# Side-chain swaps in a minibinder against a Geobacteraceae PDZ domain protein

The starting design is a 74-residue minibinder that lays its first strand alongside a strand of its target, a PDZ/DHR/GLGF domain protein from Geobacteraceae. All structures and effects on binding described here are computed predictions, not laboratory measurements.

Target sequence: MKISLSLRQEQEAAVQGEVNGRICYDDQKTTLNLLGMTLTEVALDEERSRKLGSTQGVVVLVVDRDGDAYLGGVRNGDLVAEVNSTKITRLQVLRKVLREHDPHEPIFMFLLGGKGWRFVNLSFISSLP

Starting design: MNKKDKGLKKINIFSEIIEKDGEAYLKNKAVVDEKVSEKELKKVIDEHLKLAKKKVYEMGGKPKLLPIKIKRIN

Co-folded model of the target and the binder:
Amino acid sequence: MKISLSLRQEQEAAVQGEVNGRICYDDQKTTLNLLGMTLTEVALDEERSRKLGSTQGVVVLVVDRDGDAYLGGVRNGDLVAEVNSTKITRLQVLRKVLREHDPHEPIFMFLLGGKGWRFVNLSFISSLP
Amino acid sequence: MNKKDKGLKKINIFSEIIEKDGEAYLKNKAVVDEKVSEKELKKVIDEHLKLAKKKVYEMGGKPKLLPIKIKRIN
């Protein structure tokens, strides 16, 4: 028998993490702020479920107009399909990918927007004297 | 110097897949700190394009590369 837990019993966690030595994400209970994007979980309609192979996905709620993602063409309503070759069906999957991510390595993102598929590669290299 | 990005040079690459006449065109843009060398940039671009082409092939497309547009920023 499965026992449901109330939302009051979930631990609230606000965590930050790094990609290439910079602060890149800020994790909330139901959202994740990543590289100028606010991300959340959604149920997918039939069309998007077929394209992504899942009934749930992670969507861009808001994108910072001054951020790298917006500059690259990311917009509200885009779906995050993969991060570093991991299929992103749940926000918890994305949290795990980011938590285990080597901060010295790039982030590759594969997104589905209204105008089709796009890739975002966010990389940094060390600035040496 | 920005304390958040201390000692790092940014290389961001964006690709859009454009389907036309049964072809999958990759429209590519790089936004790069002005002090990134051509060698450093080429390495990152080559790796990105390898991954992007692989994904297009997996989707059943035949990737065609449009010329990459490079914007250098401070």

Binder residues 7 to 17 pair with target residues 127 to 117 through backbone hydrogen bonds. The binder's first helix covers target Phe108, Phe110 and Phe119, and binder Lys10 and Lys55 form salt bridges with target Asp68 and Glu82, respectively. Below, residues belong to the binder unless assigned to the target. Each trial starts from, and is compared with, the best design so far.

## Trial 1

What p.Leu8His and p.Lys55Tyr do to predicted binding is weaken it. His8 keeps the strand's contact with target Phe124. In the helix, Tyr55 adds packing against target Phe108 but gives up the salt bridge to target Glu82. That lost charge pair is a plausible cause, although the swaps are not tested separately.

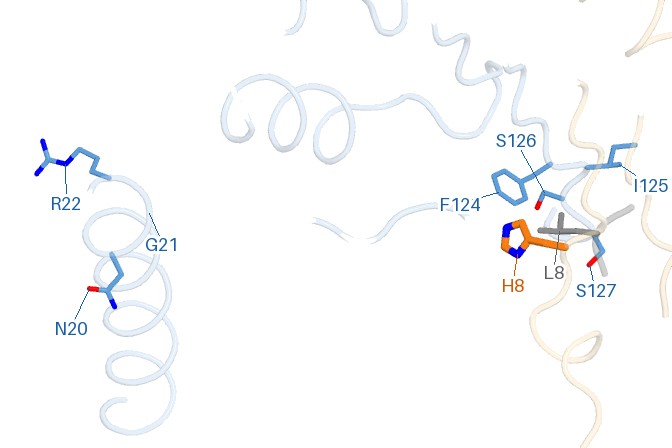
Binder p.Leu8His near target Arg22 and Phe124, with the old side chain gray, the new one orange and target residues blue. Dashes in these pictures mark polar contacts in a single prediction; some don't hold up in repeat predictions, and the text doesn't count them.

## Trial 2

Put simply, p.Glu47Asp is predicted to leave the binder sticking about as before. Neither acid at this helix position makes a lasting target contact, so shortening the side chain probably costs little.

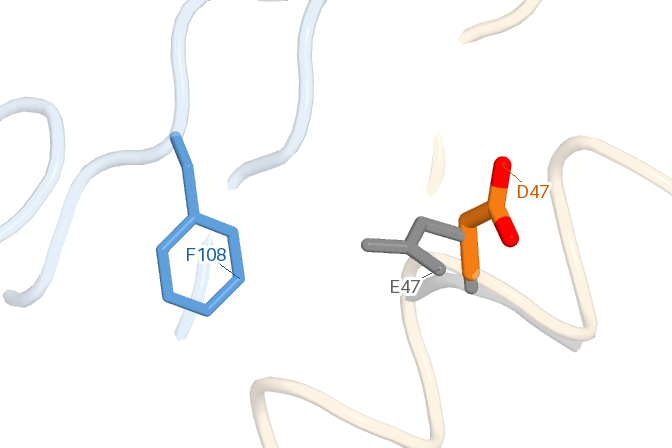
Binder p.Glu47Asp near target Phe108.

## Trial 3

Under p.Asn12Tyr, predicted affinity moves upward. Like asparagine, tyrosine at this strand position hydrogen-bonds to target Asp68 and touches target Leu122, but it also reaches target Leu71, Gly72 and Phe124. Covering that largely nonpolar patch seems to outweigh losses elsewhere, including the hydrogen bond from His48 to target Asn121. The swap is carried forward.

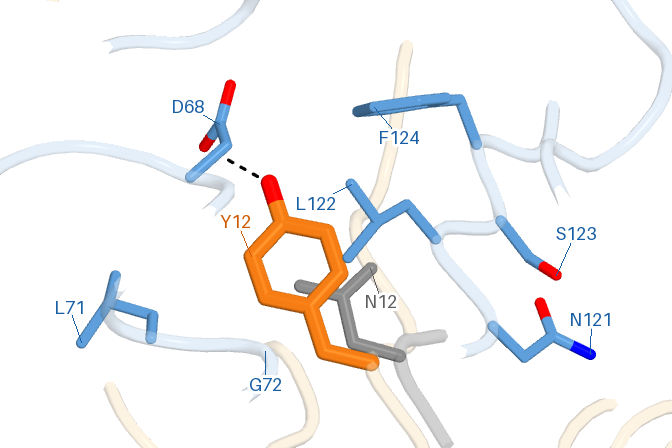
Binder p.Asn12Tyr among target Asp68, Leu71, Gly72, Leu122 and Phe124.

## Trial 4

What p.Lys9Thr and p.Lys55Leu do is sharply reduce predicted binding. Thr9 keeps its backbone bond to target Ile125 but no longer rests against target Ser127. Leu55 lies on target Phe110 and Phe119 and cannot pair with target Glu82. This second setback involving Lys55 suggests that hydrophobic packing does not replace its charge.

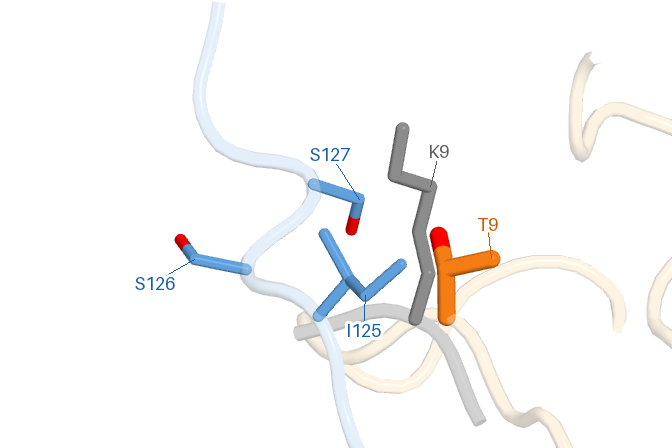
Binder p.Lys9Thr beside target Ile125 and Ser127.

## Trial 5

With p.Lys9Phe and p.Tyr12Ala, the modelled interaction loses much of its strength. Ala12 only grazes the target, and the binder shifts so that Phe9 occupies the patch tyrosine covered. Lys10 loses its salt bridge and takes up a backbone bond to target Ser123. The strand appears to slip, perhaps because the vacated patch attracts the new ring.

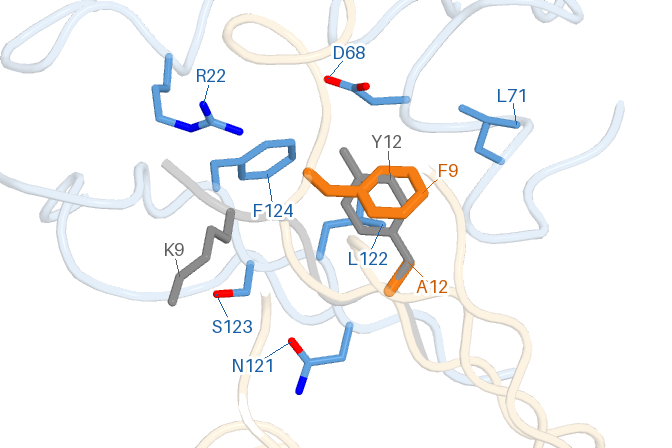
Binder p.Lys9Phe and p.Tyr12Ala near target Asp68, Leu71, Leu122 and Phe124, with the old binder laid onto the new pose.

## Trial 6

The expected effect of p.Gly7Pro and p.Ala52Lys on binding is to weaken it. Proline, which lacks an amide hydrogen, loses the loop's bond to the backbone of target Ser127. Lys52 still touches target Phe119 but puts a long, charged side chain where the helix had a small, nonpolar one. Either could be responsible.

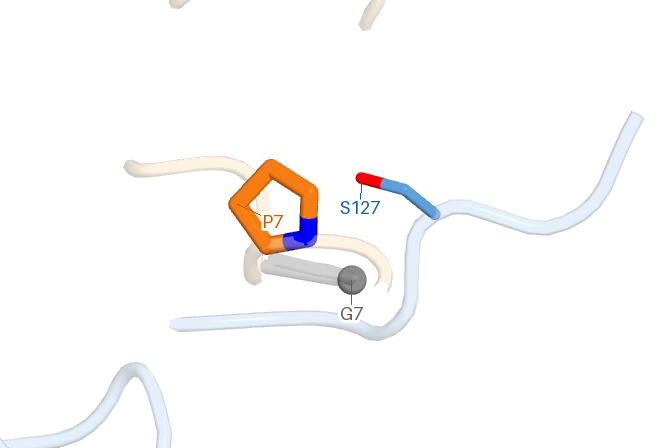
Binder p.Gly7Pro beside target Ser127.

## Trial 7

In short, with p.Glu47Arg the binder is predicted to hold about as tightly as before. Arginine reaches from the helix to form a salt bridge with target Glu105 and touch target Pro106 and Phe108, where glutamate had no stable contact. The added contacts bring no evident benefit, and the swap is not kept.

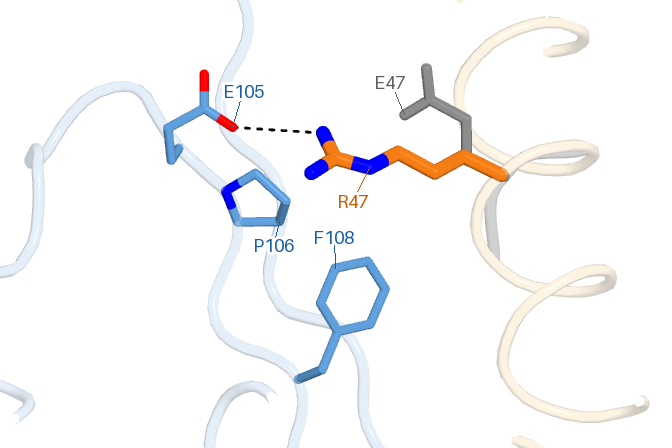
Binder p.Glu47Arg near target Glu105, Pro106 and Phe108.

## Trial 8

Under p.Val44Thr, computed affinity hardly moves. The two side chains are similar in shape and both only brush target Asn121 and Ser123, which may explain why a hydroxyl at this helix position matters little.

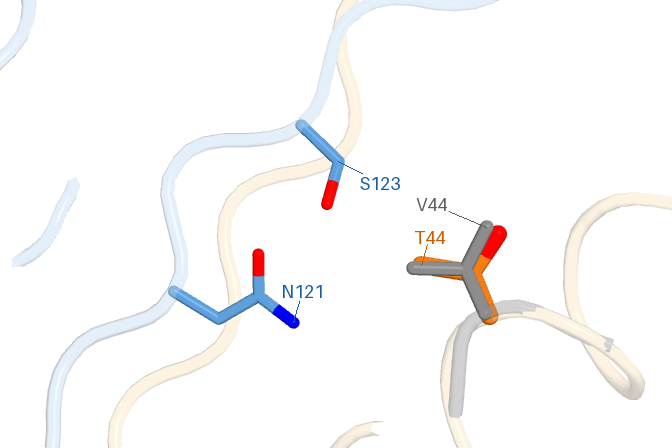
Binder p.Val44Thr near target Asn121 and Ser123.

## Trial 9

What p.Lys9Leu and p.Phe14Tyr do, basically, is boost predicted binding. Leu9 keeps the backbone bond to target Ile125 and the packing against target Ser127, though not that against target Ile125. Tyr14 stays on target Val120 and leaves target Gly73. These contacts do not explain the gain, and both strand swaps are carried forward.

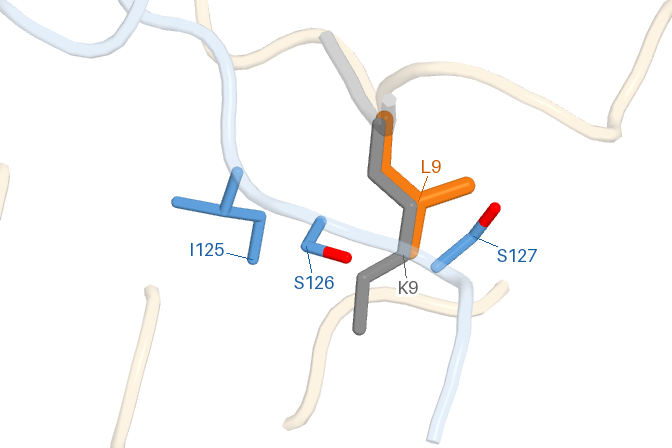
Binder p.Lys9Leu beside target Ile125 and Ser127.

## Trial 10

With p.Leu8Ile and p.Leu9Tyr, the modelled interaction keeps roughly the strength of the best design so far. Ile8 settles against target Phe124, and Tyr9 repeats the contacts of leucine. The unchanged backbone pairing may matter more than these differences in shape. Neither swap is kept.

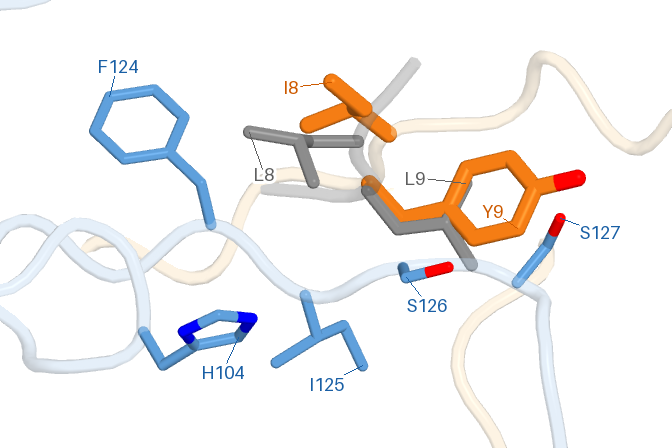
Binder p.Leu8Ile and p.Leu9Tyr near target Phe124, Ile125 and Ser127.

## Trial 11

What p.Lys10Thr and p.Ile11Pro do to predicted binding is weaken it greatly. Thr10 loses the salt bridge to target Asp68, while Pro11 loses the backbone bond to target Ser123 and the packing on target Ile125. The binder shifts, and Gly7 loses its bonds to target Ser127. Proline probably disrupts strand pairing, though the missing charge may contribute.

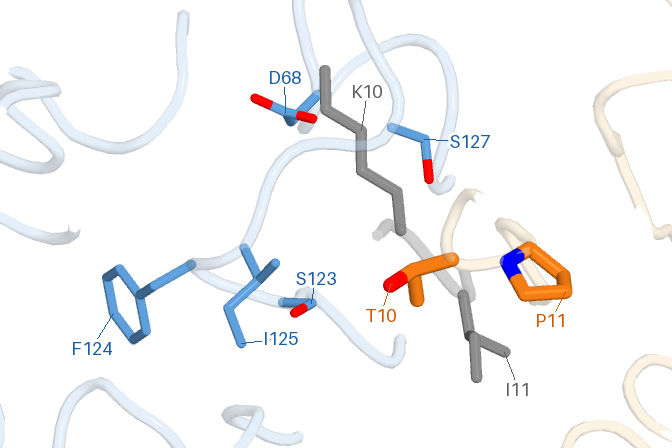
Binder p.Lys10Thr and p.Ile11Pro near target Asp68, Ser123 and Ile125.

## Trial 12

Put simply, p.Glu40Lys and p.Leu51Val are expected to make the binder stick less tightly. Both helix positions keep their partners, target Ile125 and Phe108 respectively, so the contacts offer no clear explanation. The charge reversal or the shorter reach of valine could be involved.

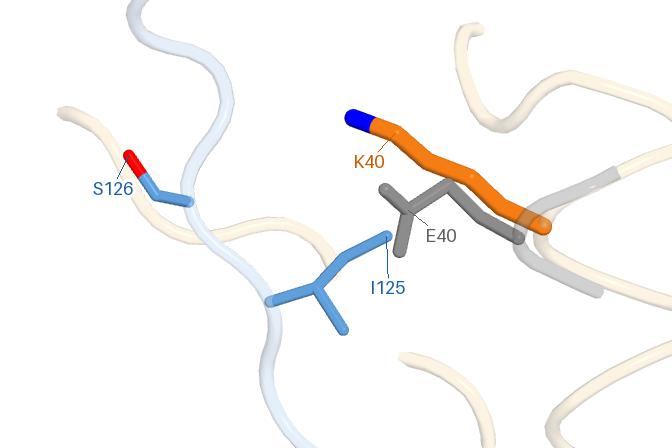
Binder p.Glu40Lys near target Ile125 and Ser126.

## Trial 13

Under p.Ile13Val and p.Tyr14Glu, predicted affinity rises. Val13 preserves the strand's backbone bond to target Asn121. Glu14 still touches target Val120 and adds a salt bridge to target Arg118. Engaging that arginine may help, but the effect cannot be separated from that of the smaller residue 13. Both swaps are carried forward.

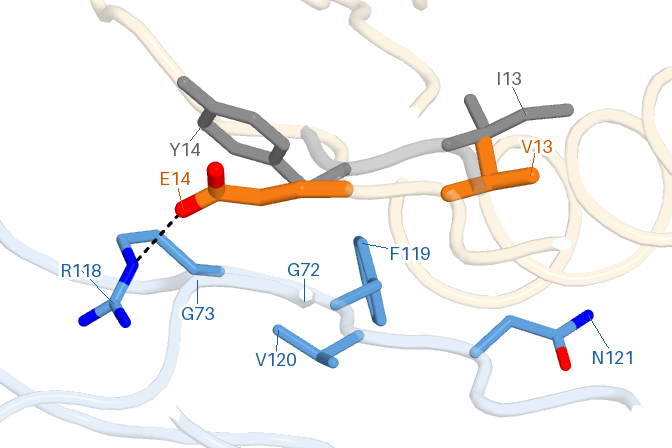
Binder p.Ile13Val and p.Tyr14Glu near target Arg118, Val120 and Asn121.

## Trial 14

What p.Met1Gly does, essentially, is leave predicted binding as it was. The position lies in the terminal loop, where neither residue engages the target consistently.

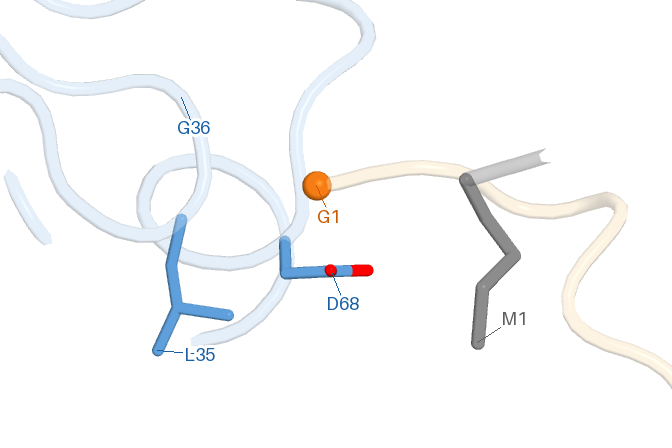
Binder p.Met1Gly with target Leu35, Gly36 and Asp68, the old binder laid onto the new pose.

## Trial 15

With p.Lys3Phe and p.Leu51Ala, the computed interaction loses strength. Loop position 3 has no stable target contact before or after. Ala51 keeps target Phe108 and adds target Phe119, but the binder shifts, and Leu9 leaves its backbone partner, target Ile125, for target Asp68 and Leu122. The bulk of Leu51 may help hold the binder in place.

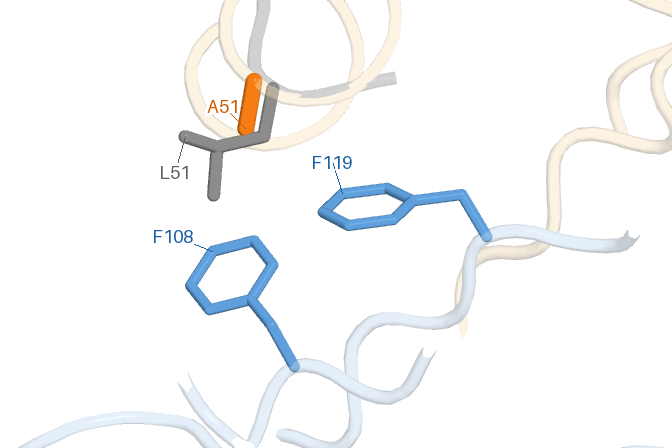
Binder p.Leu51Ala near target Phe108 and Phe119.

## Trial 16

The predicted effect of p.Asp5Pro and p.Glu14Leu is to leave binding about as it is. Loop position 5 remains outside the interface. Leu14 gives up the salt bridge and the contact with target Val120 but lies against target Arg118, suggesting that packing on this arginine can substitute for charge pairing. Neither swap is kept.

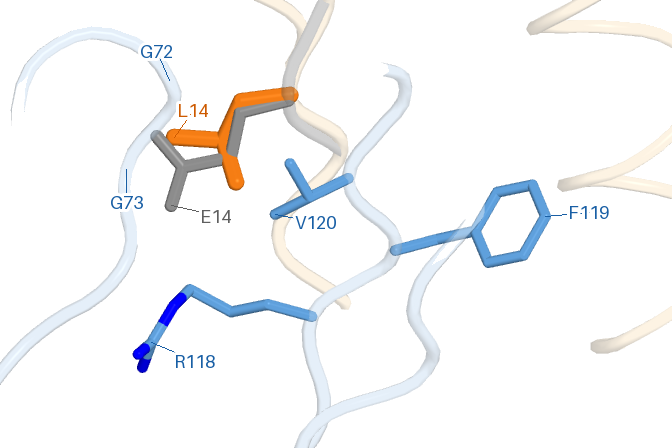
Binder p.Glu14Leu near target Arg118 and Val120.

## Trial 17

In short, with p.Glu14Met and p.Leu51Met the binder is expected to stick much as before. Met14 trades the salt bridge for packing on target Arg118 and keeps target Val120. Met51 keeps target Phe108 and adds target Phe119. Long, flexible methionine seems an adequate substitute at both sites, but neither swap is kept.

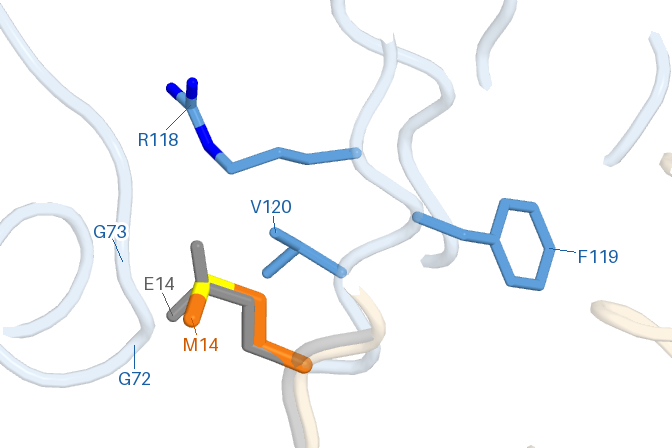
Binder p.Glu14Met near target Arg118 and Val120.

## Trial 18

Under p.Leu8Trp and p.Tyr12Arg, modelled affinity stays about level. Trp8 extends from target Phe124 to target Ile125 and Ser126. Arg12 forms a salt bridge with target Asp68 and covers much of the tyrosine's patch, though not target Phe124. Gains and losses may balance, and the pair is set aside.

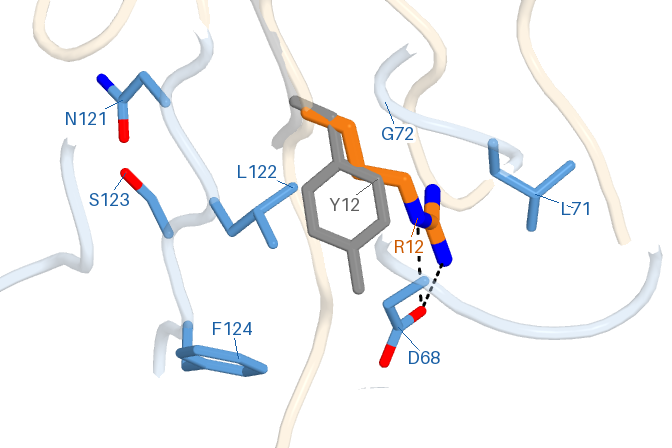
Binder p.Tyr12Arg among target Asp68, Leu71, Leu122 and Phe124.

## Trial 19

What p.Leu8Glu and p.His48Leu do is reduce predicted binding. Glu8 exchanges packing on target Phe124 for a salt bridge with target Arg22, while Leu48 keeps the helix's contacts with target Phe119 and Asn121. The charge pair may not repay the lost nonpolar contact, although removing histidine could also matter.

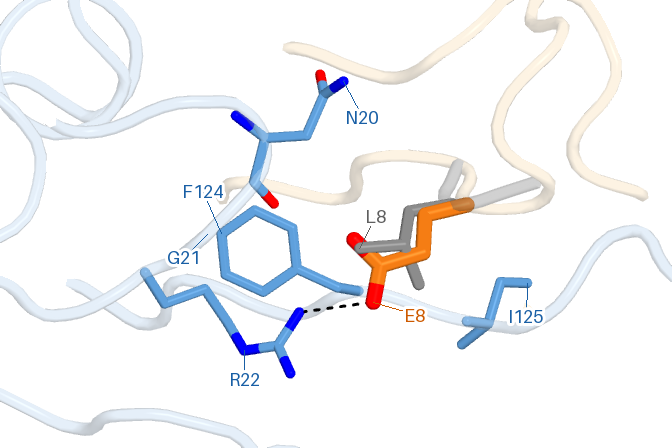
Binder p.Leu8Glu near target Arg22 and Phe124.

## The resulting design and what the target wants

The best design overall comes from trial 13 and carries p.Lys9Leu, p.Asn12Tyr, p.Ile13Val and p.Phe14Glu relative to the start. It is predicted to bind far better than the starting design, and its interface is modelled with confidence.

Final sequence: MNKKDKGLLKIYVESEIIEKDGEAYLKNKAVVDEKVSEKELKKVIDEHLKLAKKKVYEMGGKPKLLPIKIKRIN

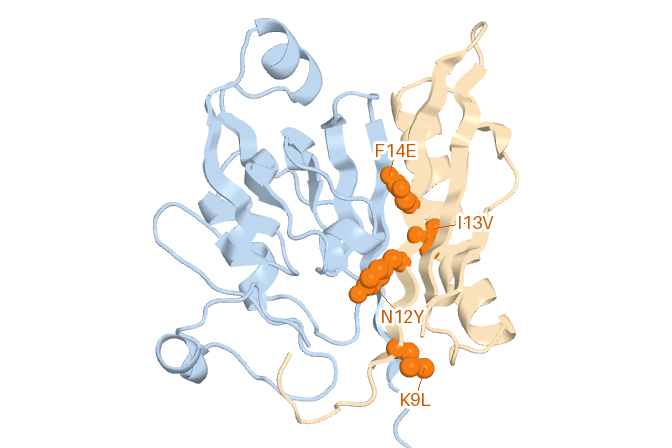
The final complex, with the target pale blue, the binder pale orange and side chains that differ from the start as orange spheres.

The predictions favor unbroken backbone pairing along target residues 117 to 127. On the binder's strand, position 12 is best served by a large side chain that covers target Leu71, Gly72 and Leu122 and offers a polar tip to target Asp68. Tyrosine there is the only gain traced to a single swap, and arginine appears tolerated. Position 8 suits a hydrophobic residue against target Phe124, and position 9 accepts leucine or tyrosine. Position 14 suits glutamate, leucine or methionine reaching target Arg118.

On the helix, the predictions favor Lys55 paired with target Glu82, and leucine or methionine at position 51 against target Phe108. Swaps at positions 1, 44 and 47 make little difference. Judging from paired swaps, the changes to avoid are proline at 7 or 11, small residues at 12 or 51, charged residues at 8 or 52, and loss of lysine at 10 or 55.